# Side-chain changes in a minibinder against an archaeal thioesterase domain-containing protein

A phenylalanine on a helix, close to a strand whose backbone is open to pairing, marks the binding site on the target, a thioesterase domain-containing protein from Archaea. An 88-residue minibinder lays its fourth strand along that target strand and sets its second helix against the neighboring side chains. All structures and binding outcomes described here are computed, and none has been measured in an experiment.

Target sequence: MLEELPPLRETMTVQLTRRVDFPMLDLAGIAFYPRIFDLAHRFFEESWEVMCGVDYPHILTEMNIGFPIVSIKSNFHAPLKYGDIVTATIWISKIGGKSCTWQYEFHNQNEQLLWTSEQITVCVDMVNMESIVIPEILRKGLEECNNER

Starting binder sequence: SSLEEQLRQAFREAEREGEAVRVIEQEDFTVRVEIVKTPDGGYDVELDIQNEHLKVENKFPAANEEAFLSVAGFLVYVFRQGAAQFDQ

A model of the two together, with the target as the first chain:
């Protein structure tokens, strides 16, 4: 007899929301797209506390562990506008020994998809600038958000 | 010619020919740009920037040359900021 447990892991994503408050550039309308990377970095840092219970400044400055990005793939679906309320949905799609693949989806207040990204980080000892295996205390939290899709 | 001028030339080729693909070598990174004119009069752009440590791949629409150059310039800036984390 086989009883399947509820797929709790398939719903474990991080959702964070911010109002876009930096000024709009007039030159081309799509200059707002580049600001999305700054917003993504803010969400990246915030997601650590949600996923692992330890904020990124502590990981970086007290534990001396960093997660530099080594690959970014992005698709711009619709413009980001000044005053938008952006909801980021963030999850992990792959966890290696030292690497982690992050998935990002941004929607505005009307649930319109704005931006998607796949980003790969490598766990680094910031004292020696060498890649290291993701410490277990952090790995546990990341695995809770691992939705291999 | 400068990176900006080479990107401008790539866009103008796509404007004239319907598409363009360029690989632009810089001292410490490489840019590959592909621009395809769309039926609605705009352009679909793939802009990939990489060095030995970091690869940033981007797909975005652009309405015209000015929009393209603005987004491309900022993506190069984002790449340089990300790549700087590997300088020791």
């Amino acid at each position: 007899m086989l009883e399947e447990l509820p797929p709790l892991r398939e719903t474990m994503t991080v959702q964070l929301t911010r109002r876009v408050d930096f000024p709009m550039l007039d030159l081309a309308g799509i200059a707002f797209y580049p600001r999305i990377f700054d917003l993504a970095h803010r969400f990246f840092e915030e997601s650590w506390e949600v996923m692992c219970g330890v904020d990124y400044p502590h990981i970086l400055t007290e534990m001396n562990i960093g997660f530099p990005i080594v690959s970014i793939k992005s698709n711009f679906h619709a413009p980001l506008k000044y005053g938008d309320i952006v909801t980021a949905t963030i999850w992990i799609s792959k966890i290696g020994g030292k690497s982690c693949t992050w998935q990002y989806e941004f929607h505005n207040q009307n649930e319109q998809l704005l931006w998607t990204s796949e980003q790969i980080t490598v766990c680094v000892d910031m004292v020696n600038m060498e890649s290291i295996v993701i410490p277990e205390i952090l790995r546990k939290g990341l695995e809770e958000c691992n939705n291999e899709r | 010619s400068s990176l900006e001028e080479q990107l401008r030339q790539a866009f103008r080729e796509a404007e004239r020919e319907g598409e363009a693909v360029r690989v632009i070598e810089q001292e410490d990174f490489t840019v590959r740009v592909e621009i395809v004119k769309t039926p609605d009069g705009g352009y679909d752009v793939e802009l990939d920037i990489q060095n030995e440590h970091l690869k940033v791949e981007n797909k975005f629409p652009a309405a015209n040359e000015e929009a393209f150059l603005s987004v491309a310039g900022f993506l190069v800036y984002v790449f340089r900021q990300g790549a700087a984390q590997f300088d020791q």

Binder residues Lys55, Glu57 and Lys59 join the strands through backbone hydrogen bonds to target Val70, Ile72, Ser74 and Phe76. Each candidate is made from, and compared with, the current lead, which is initially the starting design.

## 1. G82Y

With G82Y, predicted affinity increases greatly. Gly82, in the binder's second helix, has no lasting contact with the target, whereas tyrosine rests against target Ile69 and Ile72. Binder Val71 also gains contact with target Tyr33. The ring probably covers nonpolar surface that glycine leaves bare. This candidate becomes the current lead.

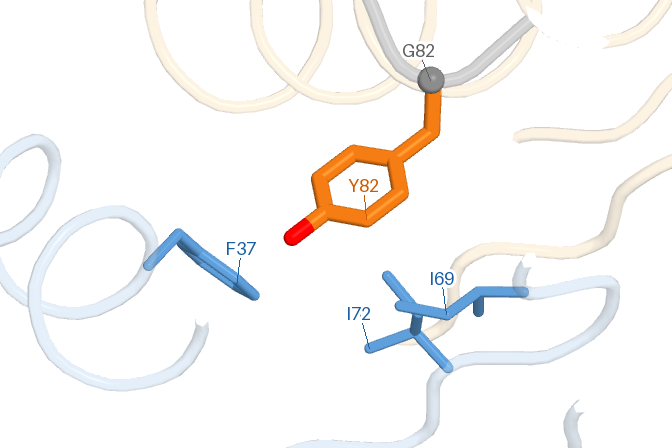
G82Y with target Phe37, Ile69 and Ile72; close-ups show the old side chain in gray, the new one in orange and target residues in blue. Dashes in these pictures mark polar contacts in a single prediction; the discussion ignores those that don't recur across predictions.

## 2. N58M

N58M is predicted to destabilize the complex and is set aside. On the binder's fourth strand, methionine keeps asparagine's contact with target Phe76 and also reaches Phe37, but binder Leu75 loses its contact with Phe37. The longer side chain may be competing with its neighbor for space.

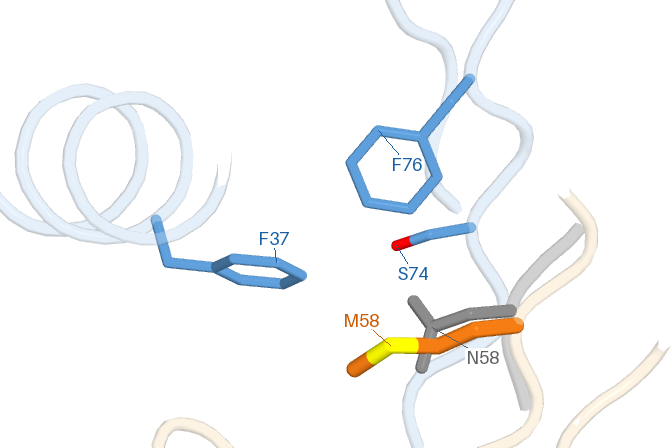
N58M with target Phe37, Ser74 and Phe76.

## 3. Q85H

Predicted binding is weaker with Q85H, so glutamine stays. Near the end of the binder's second helix, Gln85 lies against target Pro68 and hydrogen-bonds to the backbone of Ile69. Histidine holds neither contact, perhaps because its ring cannot match the reach of the flexible amide. A new contact between binder Leu75 and target Phe76 does not compensate.

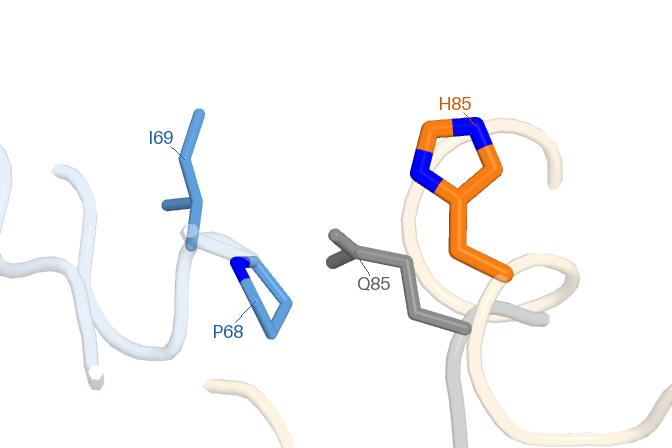
Q85H with target Pro68 and Ile69.

## 4. N58L+Q88N

For N58L+Q88N, predicted affinity decreases sharply, and neither mutation is kept. Binder Asn58 sits against target Phe76, while leucine only grazes Phe37, Ser74 and Phe76. The binder's terminal residue 88 has no persistent contact as either amide. Looser packing at position 58 may contribute, but the two effects are not separated.

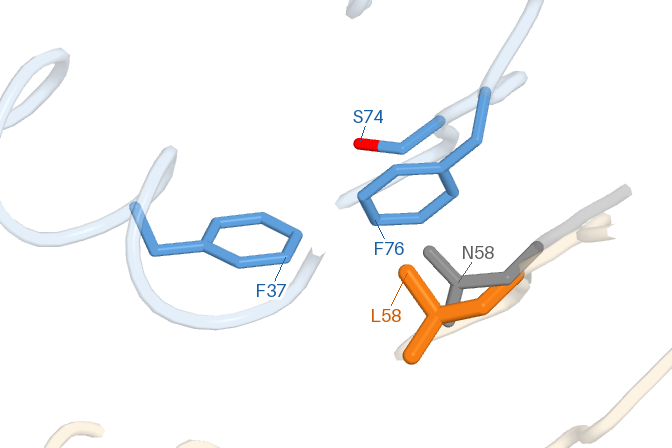
N58L with target Phe37, Ser74 and Phe76.

## 5. F86I

F86I weakens predicted binding and is dropped. Phe86 on the binder helix covers target Val70, whereas the smaller, branched isoleucine merely brushes Ile69. Binder Gln85 also loses its contact with target Pro68 and its hydrogen bond to Ile69, suggesting that the ring helps seat this end of the helix.

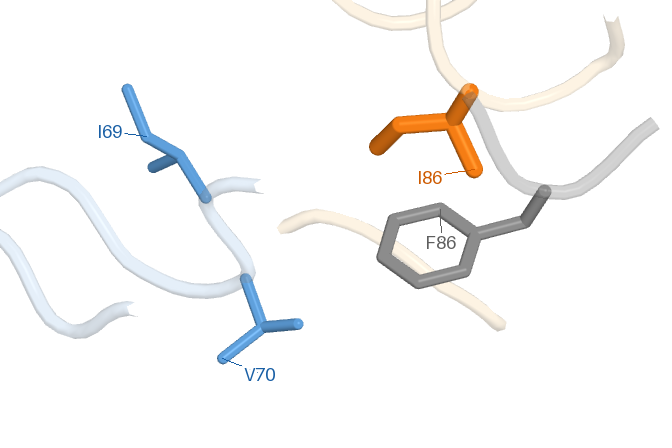
F86I with target Ile69 and Val70.

## 6. L54V

L54V is predicted to destabilize the complex substantially, leaving the current lead in place. Leu54 on the binder strand nestles against target Val70. Valine, one carbon shorter, only skims Ile69 and Val70, and binder Gln85 loses its hydrogen bond to the target backbone. Reach appears to matter here as well as hydrophobicity.

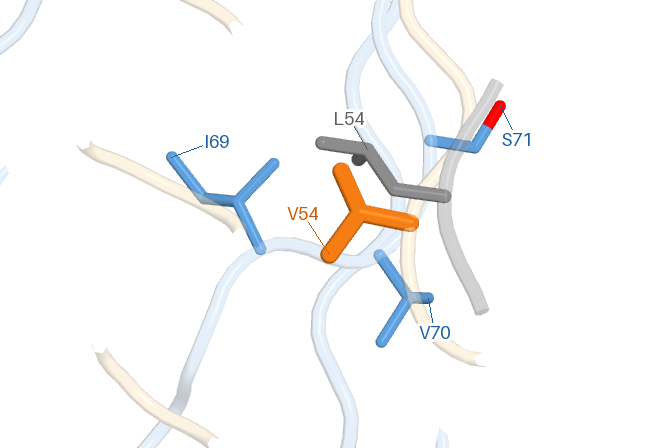
L54V with target Ile69, Val70 and Ser71.

## 7. L54K

Predicted binding is much weaker with L54K, which is discarded. Binder Leu54 meets target Val70, but the lysine variant cannot be placed reliably, so its contacts are unknown. A charged group would plausibly be costly against this nonpolar patch.

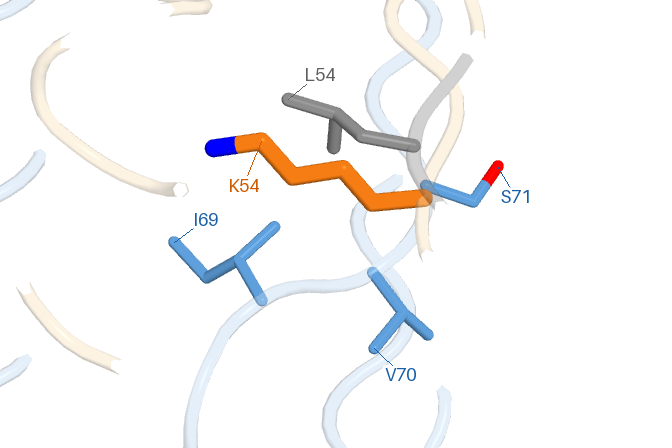
L54K with target Ile69, Val70 and Ser71.

## 8. Q88H

Q88H leaves predicted affinity about the same and is not adopted. Neither glutamine nor histidine at the binder's terminus engages the target consistently, which fits the neutral result.

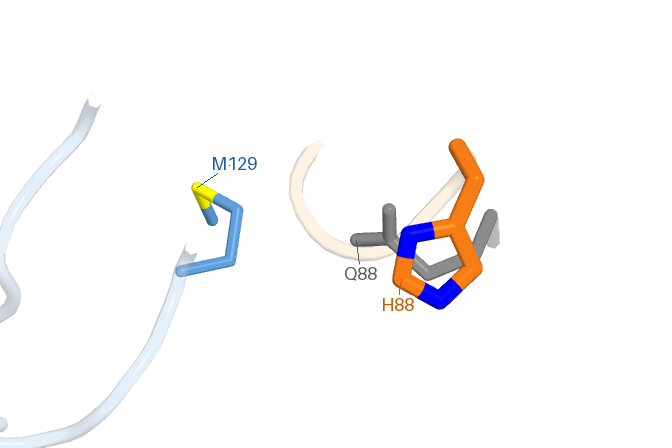
Q88H with target Met129.

## 9. F74H+Q85M

F74H+Q85M makes little difference to predicted binding, and the current lead stands. On the binder helix, Phe74 touches target Tyr33, Pro34 and Phe37, while histidine retains only Pro34. Binder Met85 stays against target Pro68 but lacks glutamine's hydrogen bond. Binder Leu54 gains target Ile69, and binder Phe86 loses target Val70. The contacts do not explain why these losses are tolerated.

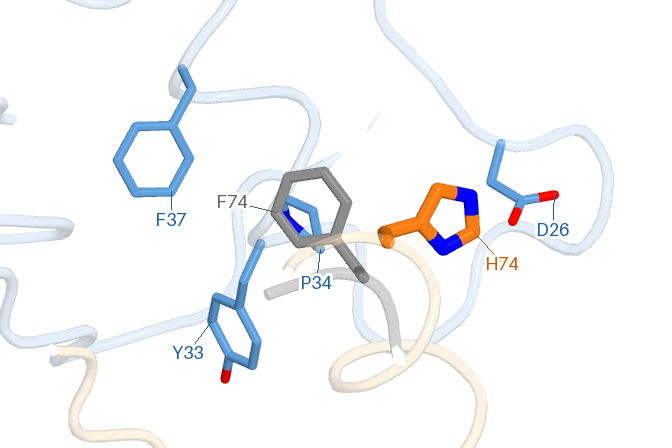
F74H with target Asp26, Tyr33, Pro34 and Phe37.

## 10. K59H

With K59H, predicted affinity is essentially unchanged, and lysine is retained. Either binder residue contacts target Asn75 and pairs with the backbone of Ser74 and Phe76. These hydrogen bonds use main-chain atoms, which probably explains the tolerance.

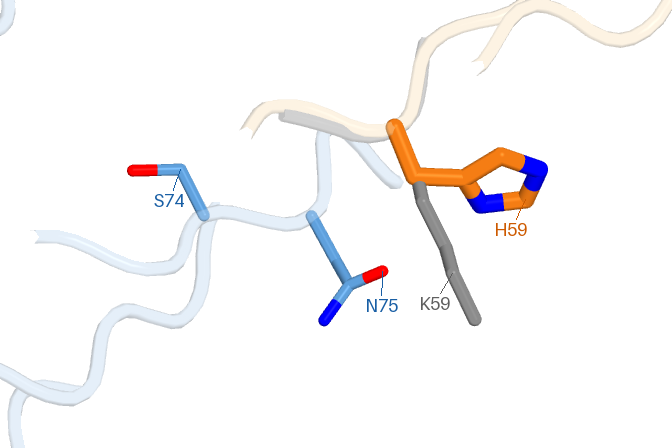
K59H with target Ser74 and Asn75.

## 11. V56M+F74Q

V56M+F74Q is predicted to stabilize the complex, and both mutations enter the current lead. On the binder strand, Met56 contacts target Ile72, as valine does. Binder Gln74 gives up target Phe37 but stays against Tyr33 and Pro34 and adds a hydrogen bond to the Tyr33 backbone, which a phenyl ring cannot supply. Binder Leu54 also gains target Ile69, and binder Leu75 gains target Tyr33 and Phe76. The polar bond and broader packing may both help, but neither mutation can be credited alone.

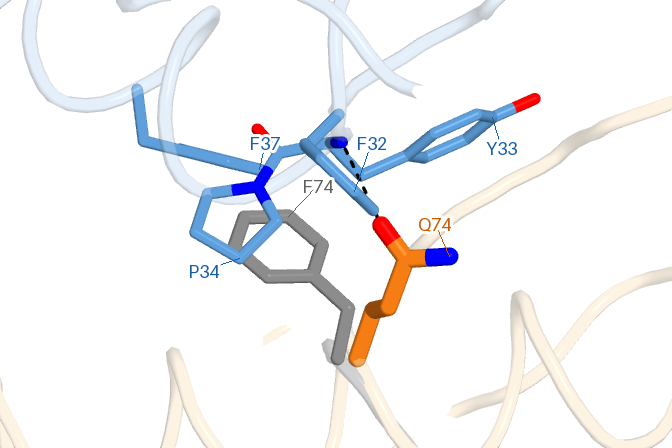
F74Q with target Phe32, Tyr33, Pro34 and Phe37.

## 12. N58L

N58L by itself has no appreciable effect on predicted binding and is not carried forward. Leucine preserves asparagine's contact with target Phe76, while binder Leu75 loses target Phe37. Leucine is therefore tolerated here, and the drop in candidate 4 could reflect Q88N, the earlier neighboring residues, or both.

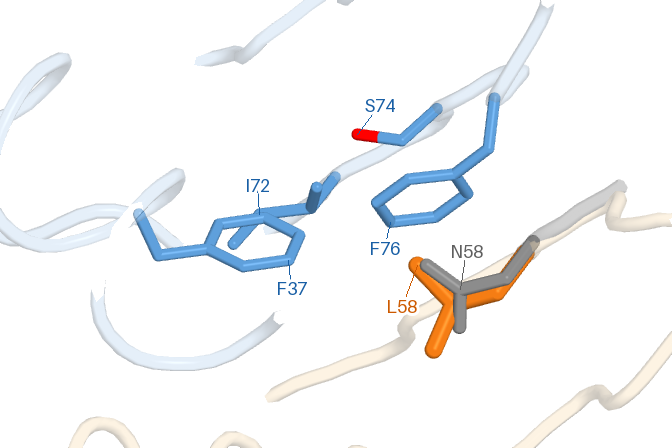
N58L with target Phe37, Ile72, Ser74 and Phe76.

## 13. M56Y

Predicted affinity decreases steeply with M56Y, so methionine remains. Tyrosine keeps the contact with target Ile72 and adds Phe37, and binder Gln74 gains target Phe32. However, binder Leu75 loses target Phe37. A rigid ring may crowd the space between the binder's strand and helix, outweighing the added contacts.

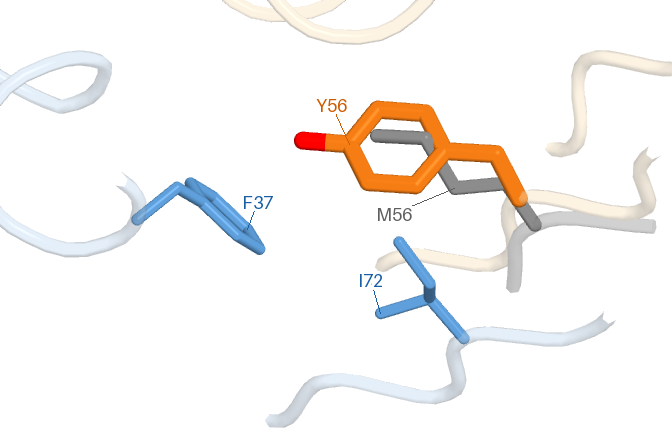
M56Y with target Phe37 and Ile72.

## 14. L75W+Q88Y

L75W+Q88Y gives far weaker predicted binding and is rejected. Tryptophan on the binder helix meets the same target residues as leucine (Tyr33, Phe37 and Phe76), but binder Asn58 loses Phe76. Binder Tyr88 settles against target Met129, which glutamine hardly reaches. Crowding by the indole is plausible, although the terminal mutation may share responsibility.

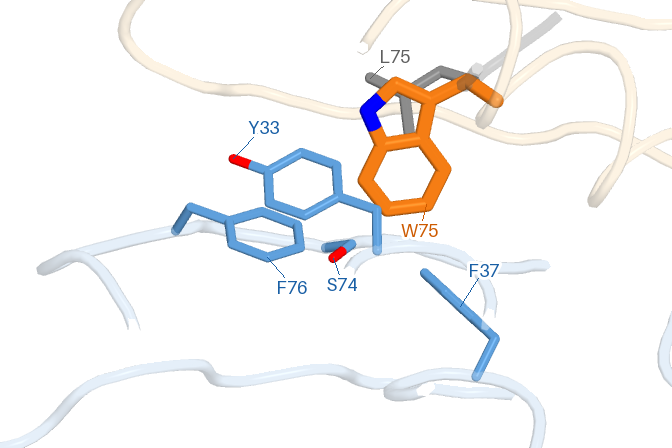
L75W with target Tyr33, Phe37, Ser74 and Phe76.

## 15. V71L

Predicted binding is stronger with V71L, which joins the current lead. Valine on the binder helix reaches only target Tyr33, while leucine extends to Ile30 and Ala31 in the adjoining target loop. Binder Phe60 gains target Tyr33, although binder Gln74 loses its packing there and binder Met56 loses target Ile72. Covering more nonpolar loop surface probably accounts for the gain.

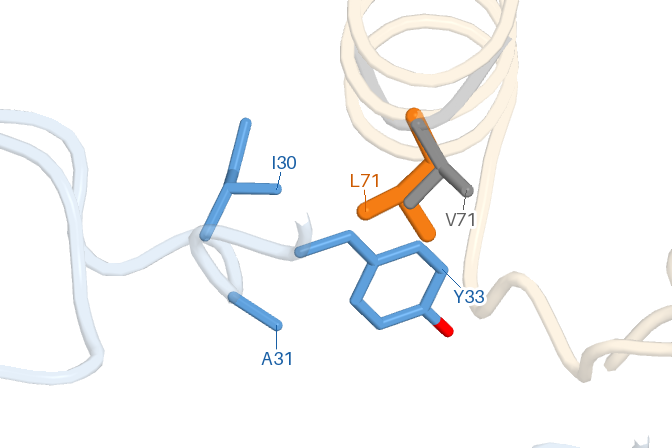
V71L with target Ile30, Ala31 and Tyr33.

## 16. M56W

M56W is predicted to destabilize the complex severely and is not kept. Binder Met56 now lies against target Phe37, and tryptophan touches both Phe37 and Ile72. Binder Tyr82 loses target Phe37, and binder Gln85 loses its hydrogen bond to target Ile69. As with tyrosine, a bulky ring here seems to disturb the binder helix.

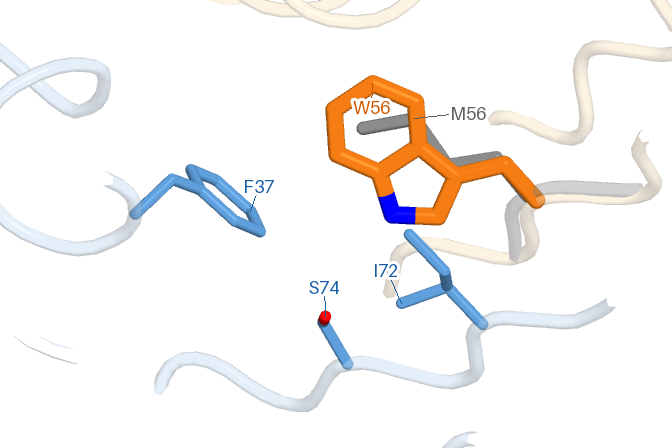
M56W with target Phe37, Ile72 and Ser74.

## 17. L71F

With L71F, predicted affinity decreases, and leucine stays. Phenylalanine keeps target Tyr33 but trades Ile30 and Ala31 for Phe76. Binder Phe60 and Leu75 both lose target Tyr33, and binder Met56 shifts from target Phe37 to Ile72. The ring appears to abandon the loop and intrude on its neighbors.

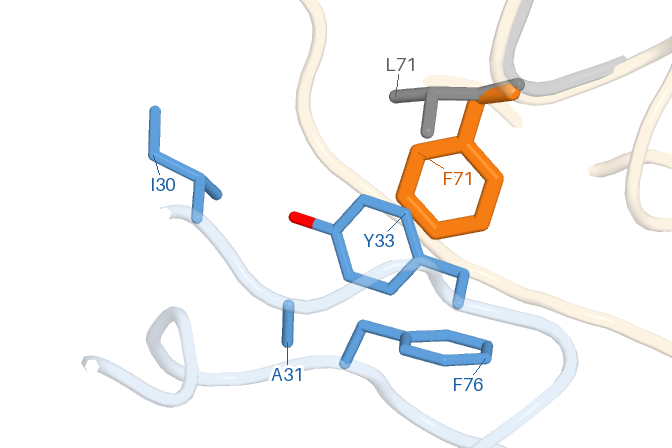
L71F with target Ile30, Ala31, Tyr33 and Phe76.

## The final design and the target's preferences

The best design overall is candidate 15, which carries V56M+V71L+F74Q+G82Y. Its predicted binding is far stronger than that of the starting design, and its interface is modelled with confidence.

Final binder sequence: SSLEEQLRQAFREAEREGEAVRVIEQEDFTVRVEIVKTPDGGYDVELDIQNEHLKMENKFPAANEEAFLSLAGQLVYVFRQYAAQFDQ

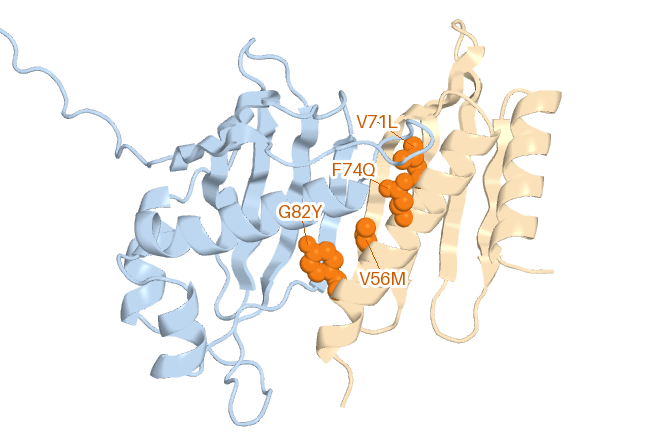
The final complex, with the target in pale blue, the binder in pale orange and side chains that differ from the start as orange spheres.

The predictions favor a binder strand that pairs with the target through the backbone at positions 55, 57 and 59, with lysine or histidine acceptable at 59. Along that strand, they favor leucine at 54 against target Ile69 and Val70, and flexible methionine over an aromatic ring at 56. Asparagine at 58 suffices beside target Phe76.

On the binder helix, the largest predicted gain comes from tyrosine at 82, over target Phe37, Ile69 and Ile72. Leucine suits position 71 beside the target loop, and Leu75 lies among the target's aromatic rings. Phenylalanine at 86 covers target Val70. Glutamines at 74 and 85 hydrogen-bond to the target backbone, although neither bond is shown to be essential.

The predictions disfavor a shorter or charged side chain at binder position 54, methionine at 58, histidine at 85 and isoleucine at 86. They also disfavor large rings at 56, 71 and possibly 75, where added bulk appears to cost neighboring residues their contacts with the target.